The target was hemerythrin from Bacteroidales, with the sequence: MTKTKYNTETTNWNDSYLLGIPMIDNQHKKFFVILDNLETLNQKQEKSEMHSLINELQNYVIYHFQTEEDLMVKSQSPNIDLHVMEHELFRKKVEEFHHSYYNNNEELLNEMISFMRKWLLIHISGTDAEYADSIKNTLGIE

The starting binder was a nanobody (VHH), numbered sequentially along its chain: QVQLVESGGGLVQAGGSLRLSCAASGSISEFFIMGWYRQAPGKQRELVAAILSGGVTYYADSVKGRFTLSRDNAKNTVYLQMNSLKPEDTAVYYCNVRDEDDYWGQGTQVTVSS

Structure prediction before any mutation:
Amino acid sequence: MTKTKYNTETTNWNDSYLLGIPMIDNQHKKFFVILDNLETLNQKQEKSEMHSLINELQNYVIYHFQTEEDLMVKSQSPNIDLHVMEHELFRKKVEEFHHSYYNNNEELLNEMISFMRKWLLIHISGTDAEYADSIKNTLGIE
Amino acid sequence: QVQLVESGGGLVQAGGSLRLSCAASGSISEFFIMGWYRQAPGKQRELVAAILSGGVTYYADSVKGRFTLSRDNAKNTVYLQMNSLKPEDTAVYYCNVRDEDDYWGQGTQVTVSS
Repeated sequence: MTKTKYNTETTNWNDSYLLGIPMIDNQHKKFFVILDNLETLNQKQEKSEMHSLINELQNYVIYHFQTEEDLMVKSQSPNIDLHVMEHELFRKKVEEFHHSYYNNNEELLNEMISFMRKWLLIHISGTDAEYADSIKNTLGIE
Repeated sequence: QVQLVESGGGLVQAGGSLRLSCAASGSISEFFIMGWYRQAPGKQRELVAAILSGGVTYYADSVKGRFTLSRDNAKNTVYLQMNSLKPEDTAVYYCNVRDEDDYWGQGTQVTVSS
């Protein structure tokens, strides 16, 4: 059995965030799990593991955004430029935090966690919800 | 409740410059996105540029390298510096603030003559 340092559930998820697309919904839930694990490491002051978890977050961000963008292209979703813009801003912000943490890390972690929680909430409940029907139609989800 | 006031539009020759500003009033969260969209006659509104509260920016490919977006947090104002303007940049430019809700300005006309 492979040991993992993150929970499979999160206390920051609300079922109102469900878009009804199981692959996307599961990926959104995993974002919140990663954020909970970052917060746990910060509370325990386990700095040696923070680099690995932040790197995992960056890789997961790339994976998740590619999944959404591919589905939006396939479904010919309107306003894909807005979604790409929000993804690019978030990706750049995470890279900025990772770089700052690597070089001078002491005060940014709480700001990064708070930023990502707010961004995810706004992004999921606003922008992602706007395209849920077109993606569901393309995937044949009822 | 956010109210947006755009200014700085006008008529300019190709190759010229304009600076648009958008001042936001009201209660704005720390993590909102401010940006500019434009709509030319007979075309759909398109994203031009956006800036996050921490200064991270995004630019459409058609304006990259020519337009610069900046933000004055003390005034809750964003500025779009538009250089090397082309006739195809002619449009009504709309300021947008994306927070939990979407807020739009009334628009300002930019006309670039050849």

All structures and outcomes described here were predicted by computation, and none was measured.

Against the starting design, which served as the first template, the R98→F + E100→Y variant lost on predicted affinity. In the binder's CDR3, R98 had rested against target L82 and formed a salt bridge with target E86, while E100 had only grazed target I122. The variant could not be placed reliably. Phenylalanine cannot replace a salt bridge, a plausible cause, although the two substitutions were not separated.

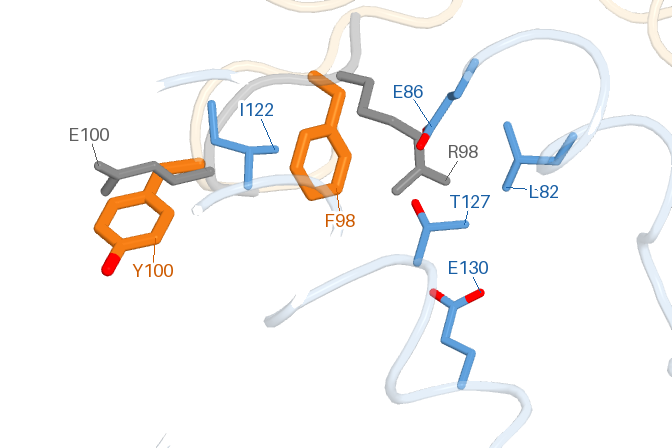
R98→F + E100→Y overlaid on the template pose near target L82, E86 and I122, with old side chains in gray, new ones in orange and target residues in blue. These views use one predicted model apiece and draw its polar contacts as dashes; the text goes by what most predictions agree on, which may be fewer bonds.

With I33→L + L52→G + V56→P, the modelled complex seemed far more loosely bound. Binder I33 in CDR1 had contacted target M85 and L89, while in CDR2, L52 had met target K93 and F115, and V56 target L89 and K92. No dependable pose emerged. Glycine removes a side chain and proline constrains the backbone, so the substitutions may have disturbed both hydrophobic packing and loop shape.

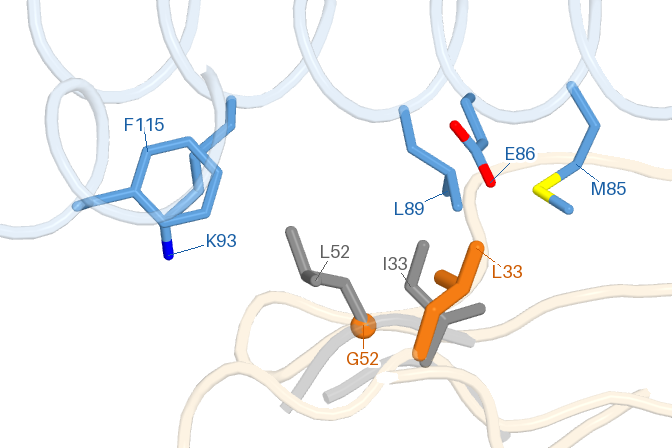
I33→L + L52→G overlaid on the template pose near target M85, L89, K93 and F115.

There was reason to expect that I33→K + T57→Y + D99→W made binding much weaker. Binder I33 had lain against target M85 and L89, the T57 backbone had hydrogen-bonded to target K92, and D99 had scarcely reached target I122. The new contacts were uncertain. Burying lysine against nonpolar side chains was a likely cost, though the added aromatic bulk may also have interfered.

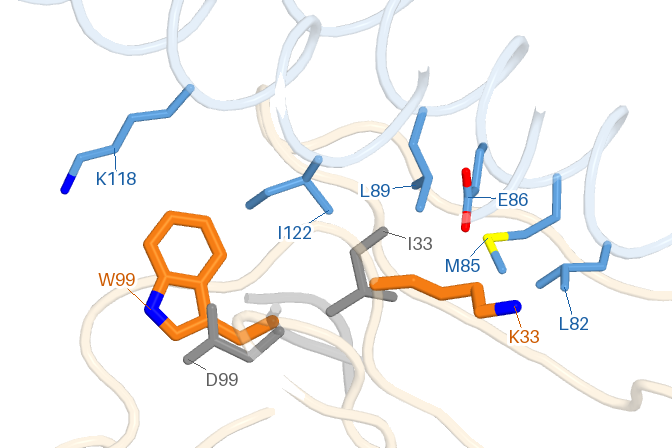
I33→K + D99→W overlaid on the template pose near target M85, L89 and I122.

T57→Y + Y58→F gave a worse predicted binder. In CDR2, Y58 had covered target M85, E88 and L89, next to the backbone hydrogen bond from binder T57 to target K92. The substitutions added a ring at position 57 and removed a hydroxyl at 58, but without a trustworthy pose the contacts did not explain the loss.

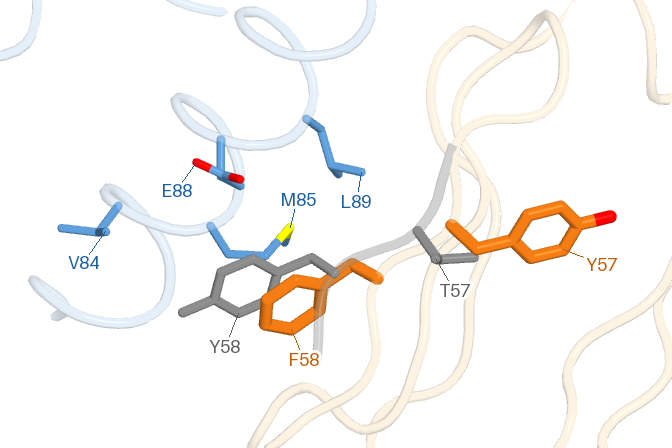
T57→Y + Y58→F beside target M85, E88 and L89.

The binder bearing Y58→L + E100→Y was predicted to stick to the target better than the template, and replaced it. L58 kept the contacts with target M85, E88 and L89, and Y100 settled against target I122 and S125. The pose shifted, bringing in the binder's framework: Y37 met target L82, and R45 formed a hydrogen bond with target N79 and a salt bridge with D81. Binder V56 lost its contact with target L89. The smaller leucine may have allowed this repositioning, but either substitution could have contributed.

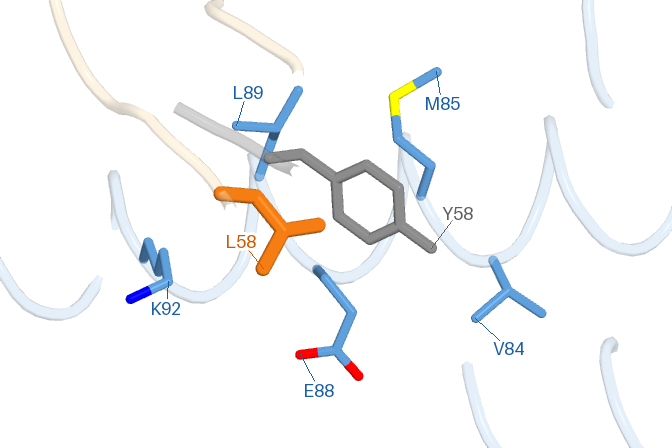
Y58→L beside target M85, E88, L89 and K92.

Against this template, the F31→L variant won on predicted affinity and was carried forward. F31 in CDR1 had touched target F115 and K118 in the starting design but held no consistent contact after the shift. Leucine reached target F115, K118, W119 and I122, although binder L52 lost contact with target K93. Covering this largely hydrophobic patch probably accounted for the gain.

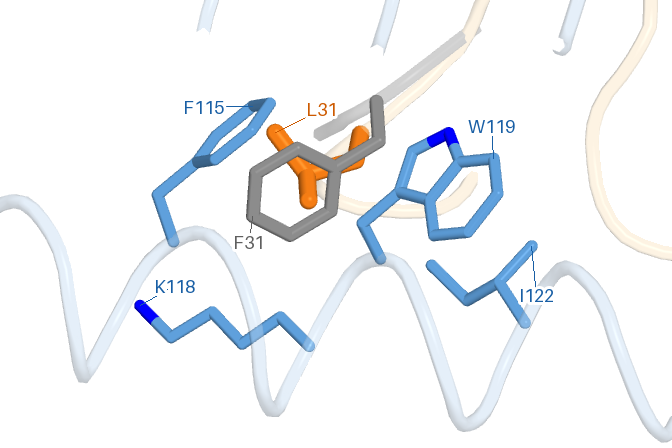
F31→L beside target F115, K118, W119 and I122.

With V56→G, the modelled complex seemed much less tightly bound. In the current template, this CDR2 valine lay against target L89, K92 and K93, and the glycine variant had no well-defined pose. Lysines offer long aliphatic stems for packing, so the loss probably reflected missing nonpolar contact, a more flexible loop, or both.

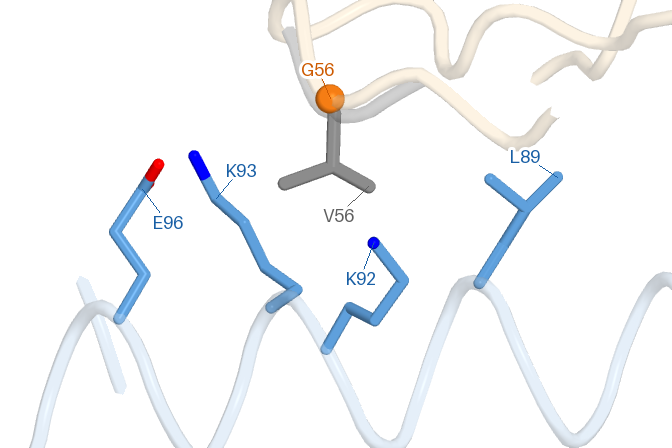
V56→G overlaid on the template pose near target L89, K92 and K93.

G54→R + L58→K + Y100→L was expected to make binding far weaker. The backbone of binder G54 in CDR2 had hydrogen-bonded to target K93, L58 had covered target M85, E88 and L89, and Y100 had met target I122 and S125. The variant's placement was unresolved. New positive charges near target K92 and K93 may have been repelled, but no single substitution could be blamed.

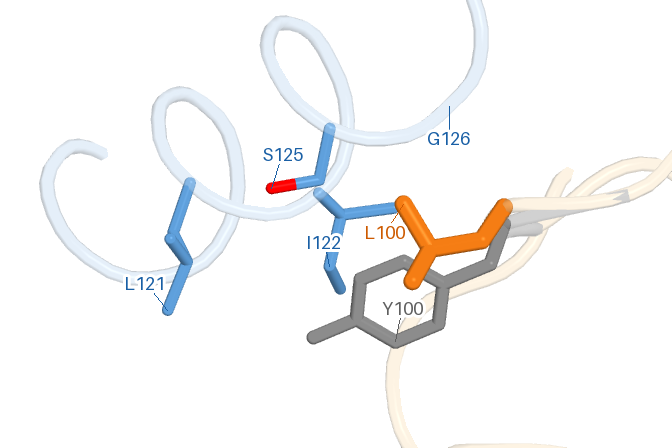
Y100→L overlaid on the template pose near target I122 and S125.

F32→W + Y100→H + D102→R yielded a better predicted binder, which became the template. In CDR1, F32 had made no stable contact, whereas W32 covered target F115, K118, W119 and I122, taking over F115, K118 and W119 from binder L31. In CDR3, D102 had only skirted target N79, L82 and E130, whereas R102 leaned on L82 and formed salt bridges with target E86 and E130. Binder H100 gave up the tyrosine's packing and merely brushed target G126. A broad ring on the hydrophobic patch and a positive charge beside the glutamates plausibly outweighed that loss.

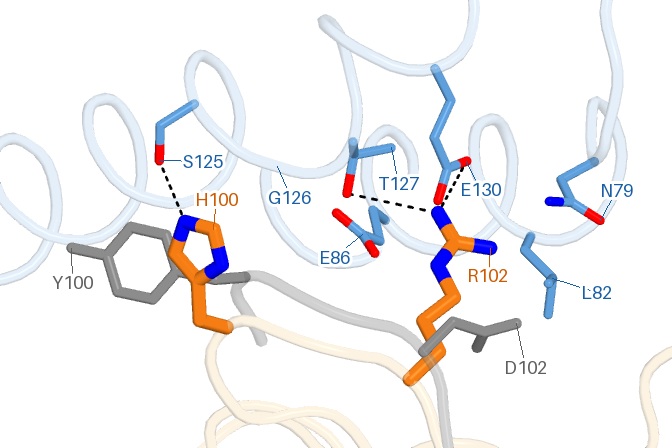
Y100→H + D102→R beside target L82, E86, G126 and E130.

The binder bearing L58→D + R102→H was predicted to hold the target less well than the template. D58 formed a salt bridge with target K92, but lost the packing on target M85, E88 and L89 and put a negative charge close to E88. H102 still touched target L82 but no longer paired with target E86 or E130. New bonds from the binder's T57 backbone to target K92, and from binder R98 to target E130, apparently did not compensate.

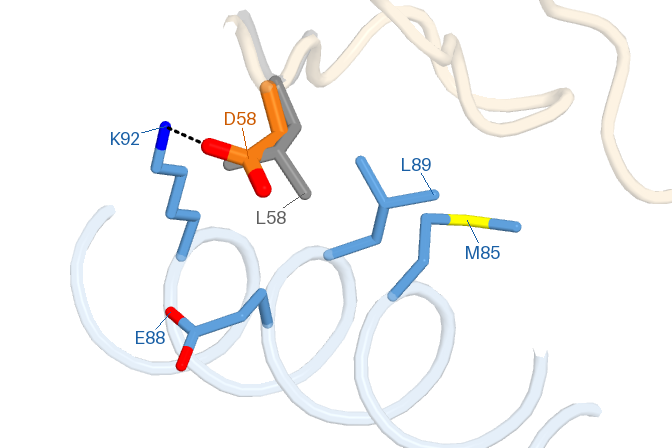
L58→D beside target M85, E88, L89 and K92.

Against the template, the S53→T + T57→L variant roughly tied on predicted affinity and was not kept. In CDR2, T53 made fuller contact with target F115 than serine had, while position 57 stayed at the margin of target L89 and K92. Binder L58 lost contact with target K92. These small changes may have cancelled out or simply mattered little.

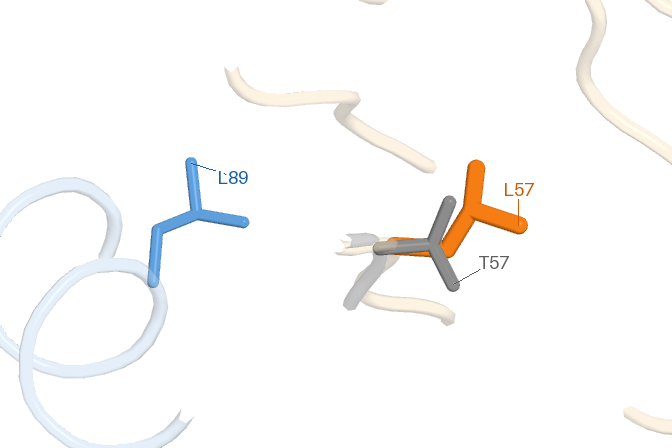
T57→L beside target L89.

With I33→W + R98→Q + R102→Y, the computed complex seemed far more loosely bound. Binder R98 had paired with target E86 and hydrogen-bonded to target T127 and the I122 backbone, while R102 had bridged target E86 and E130. Binder I33 had fitted against target M85, E86 and L89. No reliable arrangement was found. Removing both positive charges from this acidic area was probably costly, and tryptophan may have been too large for position 33.

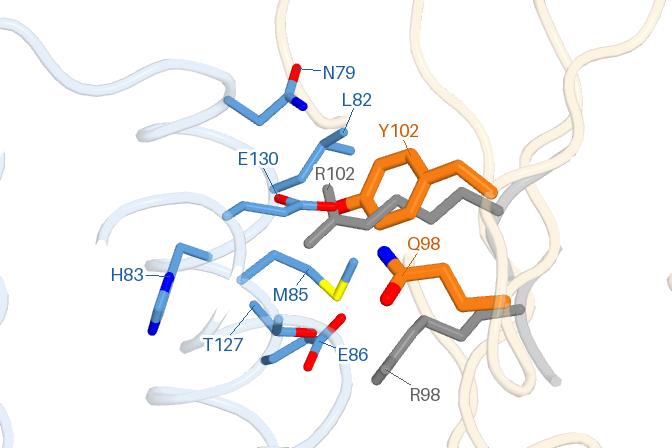
R98→Q + R102→Y overlaid on the template pose near target L82, E86, T127 and E130.

There was reason to expect that L52→Y + V56→N + T57→V weakened binding greatly. Binder Y52 kept target L89 and F115 and added K93. Binder N56 kept target K92, lost K93 and hydrogen-bonded to target E96. Position 57 remained peripheral, and binder L58 lost target K92. These modest differences did not explain so large a drop, although the result agreed with V56→G in suggesting a preference for a nonpolar side chain at 56.

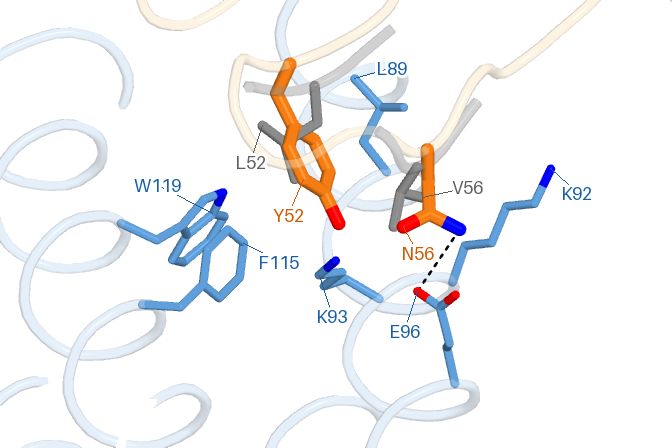
L52→Y + V56→N beside target L89, K92, K93, E96 and F115.

S53→N brought essentially no change in predicted binding, and the template was retained. Like serine, asparagine only skimmed target F115, and a new contact between binder H100 and target S125 gave no evident benefit. Together with the earlier threonine variant, this suggested that position 53 tolerated small polar side chains.

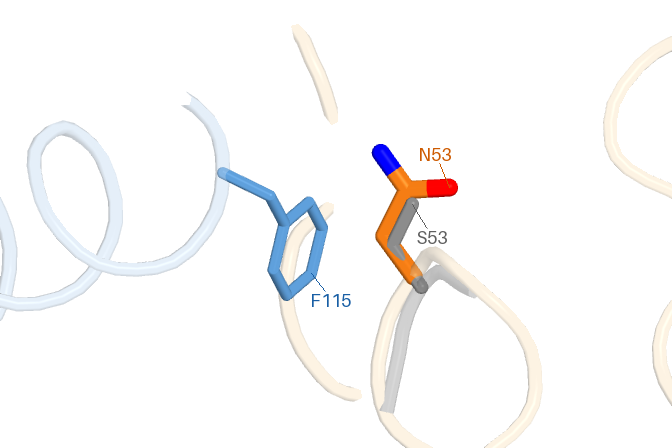
S53→N beside target F115.

The binder bearing L58→Y was predicted to stick to the target far worse than the template. Leucine had contacted target M85, E88, L89 and K92, whereas the restored tyrosine kept only E88. Binder L52 regained target K93 without making up the difference. This reversion isolated the value of leucine in the current template, where it probably fitted against target M85 and L89 better than a longer, rigid ring.

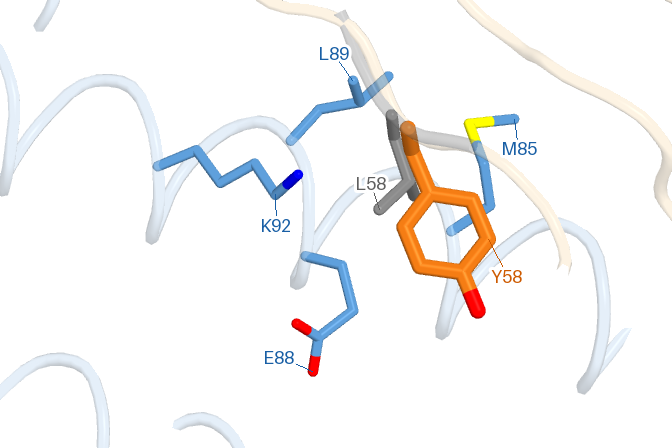
L58→Y beside target M85, E88, L89 and K92.

Against the template, the A50→H variant came out about level on predicted affinity and was not adopted. At this CDR2 position, both alanine and histidine touched target M85, while binder L58 lost target K92 in the variant. The site appeared to accept a larger side chain without gaining from it.

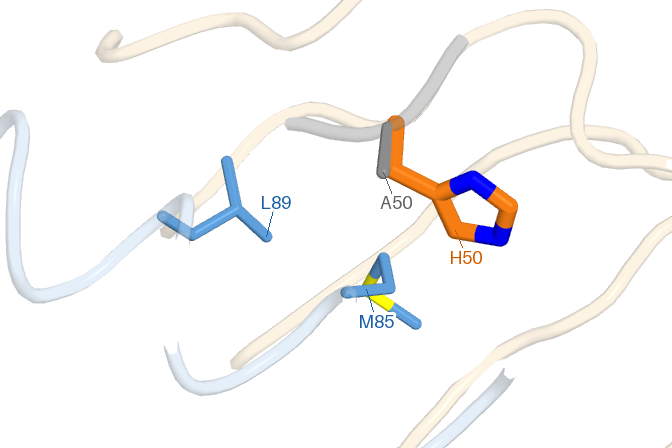
A50→H beside target M85 and L89.

With A50→S + L52→N + R102→W, the modelled complex seemed much more loosely bound. Binder A50 had touched target M85, L52 had covered target L89 and F115, and R102 had engaged target L82, E86 and E130. The variant could not be positioned with confidence. It made nonpolar contact residues polar and removed the charge needed for the salt bridges, and either change could have caused the loss.

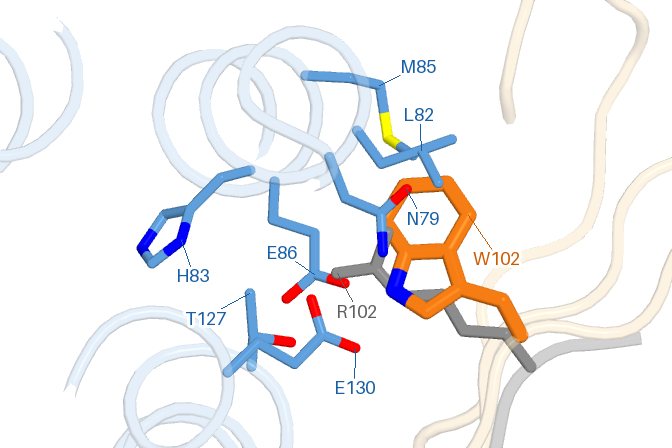
R102→W overlaid on the template pose near target L82, E86 and E130.

The best design overall was the template established by F32→W + Y100→H + D102→R. It differed from the start by F31→L + F32→W + Y58→L + E100→H + D102→R, had a confidently modelled interface and was predicted to bind far better. Its sequence was: QVQLVESGGGLVQAGGSLRLSCAASGSISELWIMGWYRQAPGKQRELVAAILSGGVTLYADSVKGRFTLSRDNAKNTVYLQMNSLKPEDTAVYYCNVRDHDRYWGQGTQVTVSS

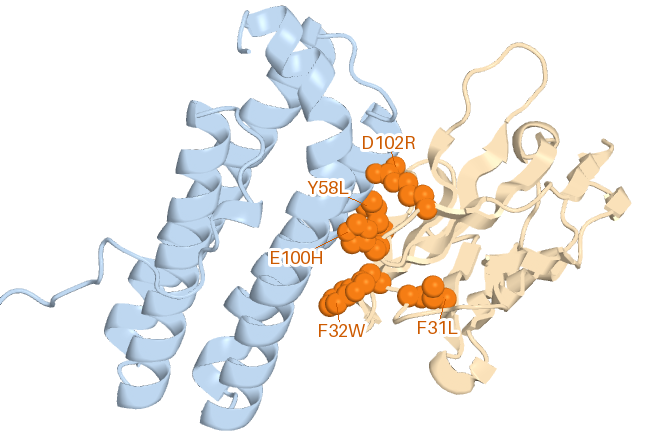
The whole final complex, with the target in pale blue, the binder in pale orange and side chains that differ from the start as orange spheres.

Overall, the predictions favored a binder that covered the nonpolar patches on the target's helices and brought positive charge to the neighboring acidic residues. Around target M85 and L89, they favored aliphatic side chains at binder I33, L52 and L58, supported by L47 and A50, with V56 against target K92 and K93. Single substitutions gave the clearest evidence for V56 and L58. The patch formed by target F115, K118, W119 and I122 suited a hydrophobic CDR1 side chain, first L31 and later W32. Binder arginines 98 and 102 matched target E86 and E130, while framework R45 paired with target D81, and framework Y37 and W104 covered target L82.

The predictions disfavored glycine at binder position 56 and tyrosine at 58. Variants that put a charge at 58, replaced I33 or L52, or removed either CDR3 arginine also fared worse, although each carried several substitutions. Small polar residues at 53, leucine at 57 and histidine at 50 were tolerated but offered no predicted gain.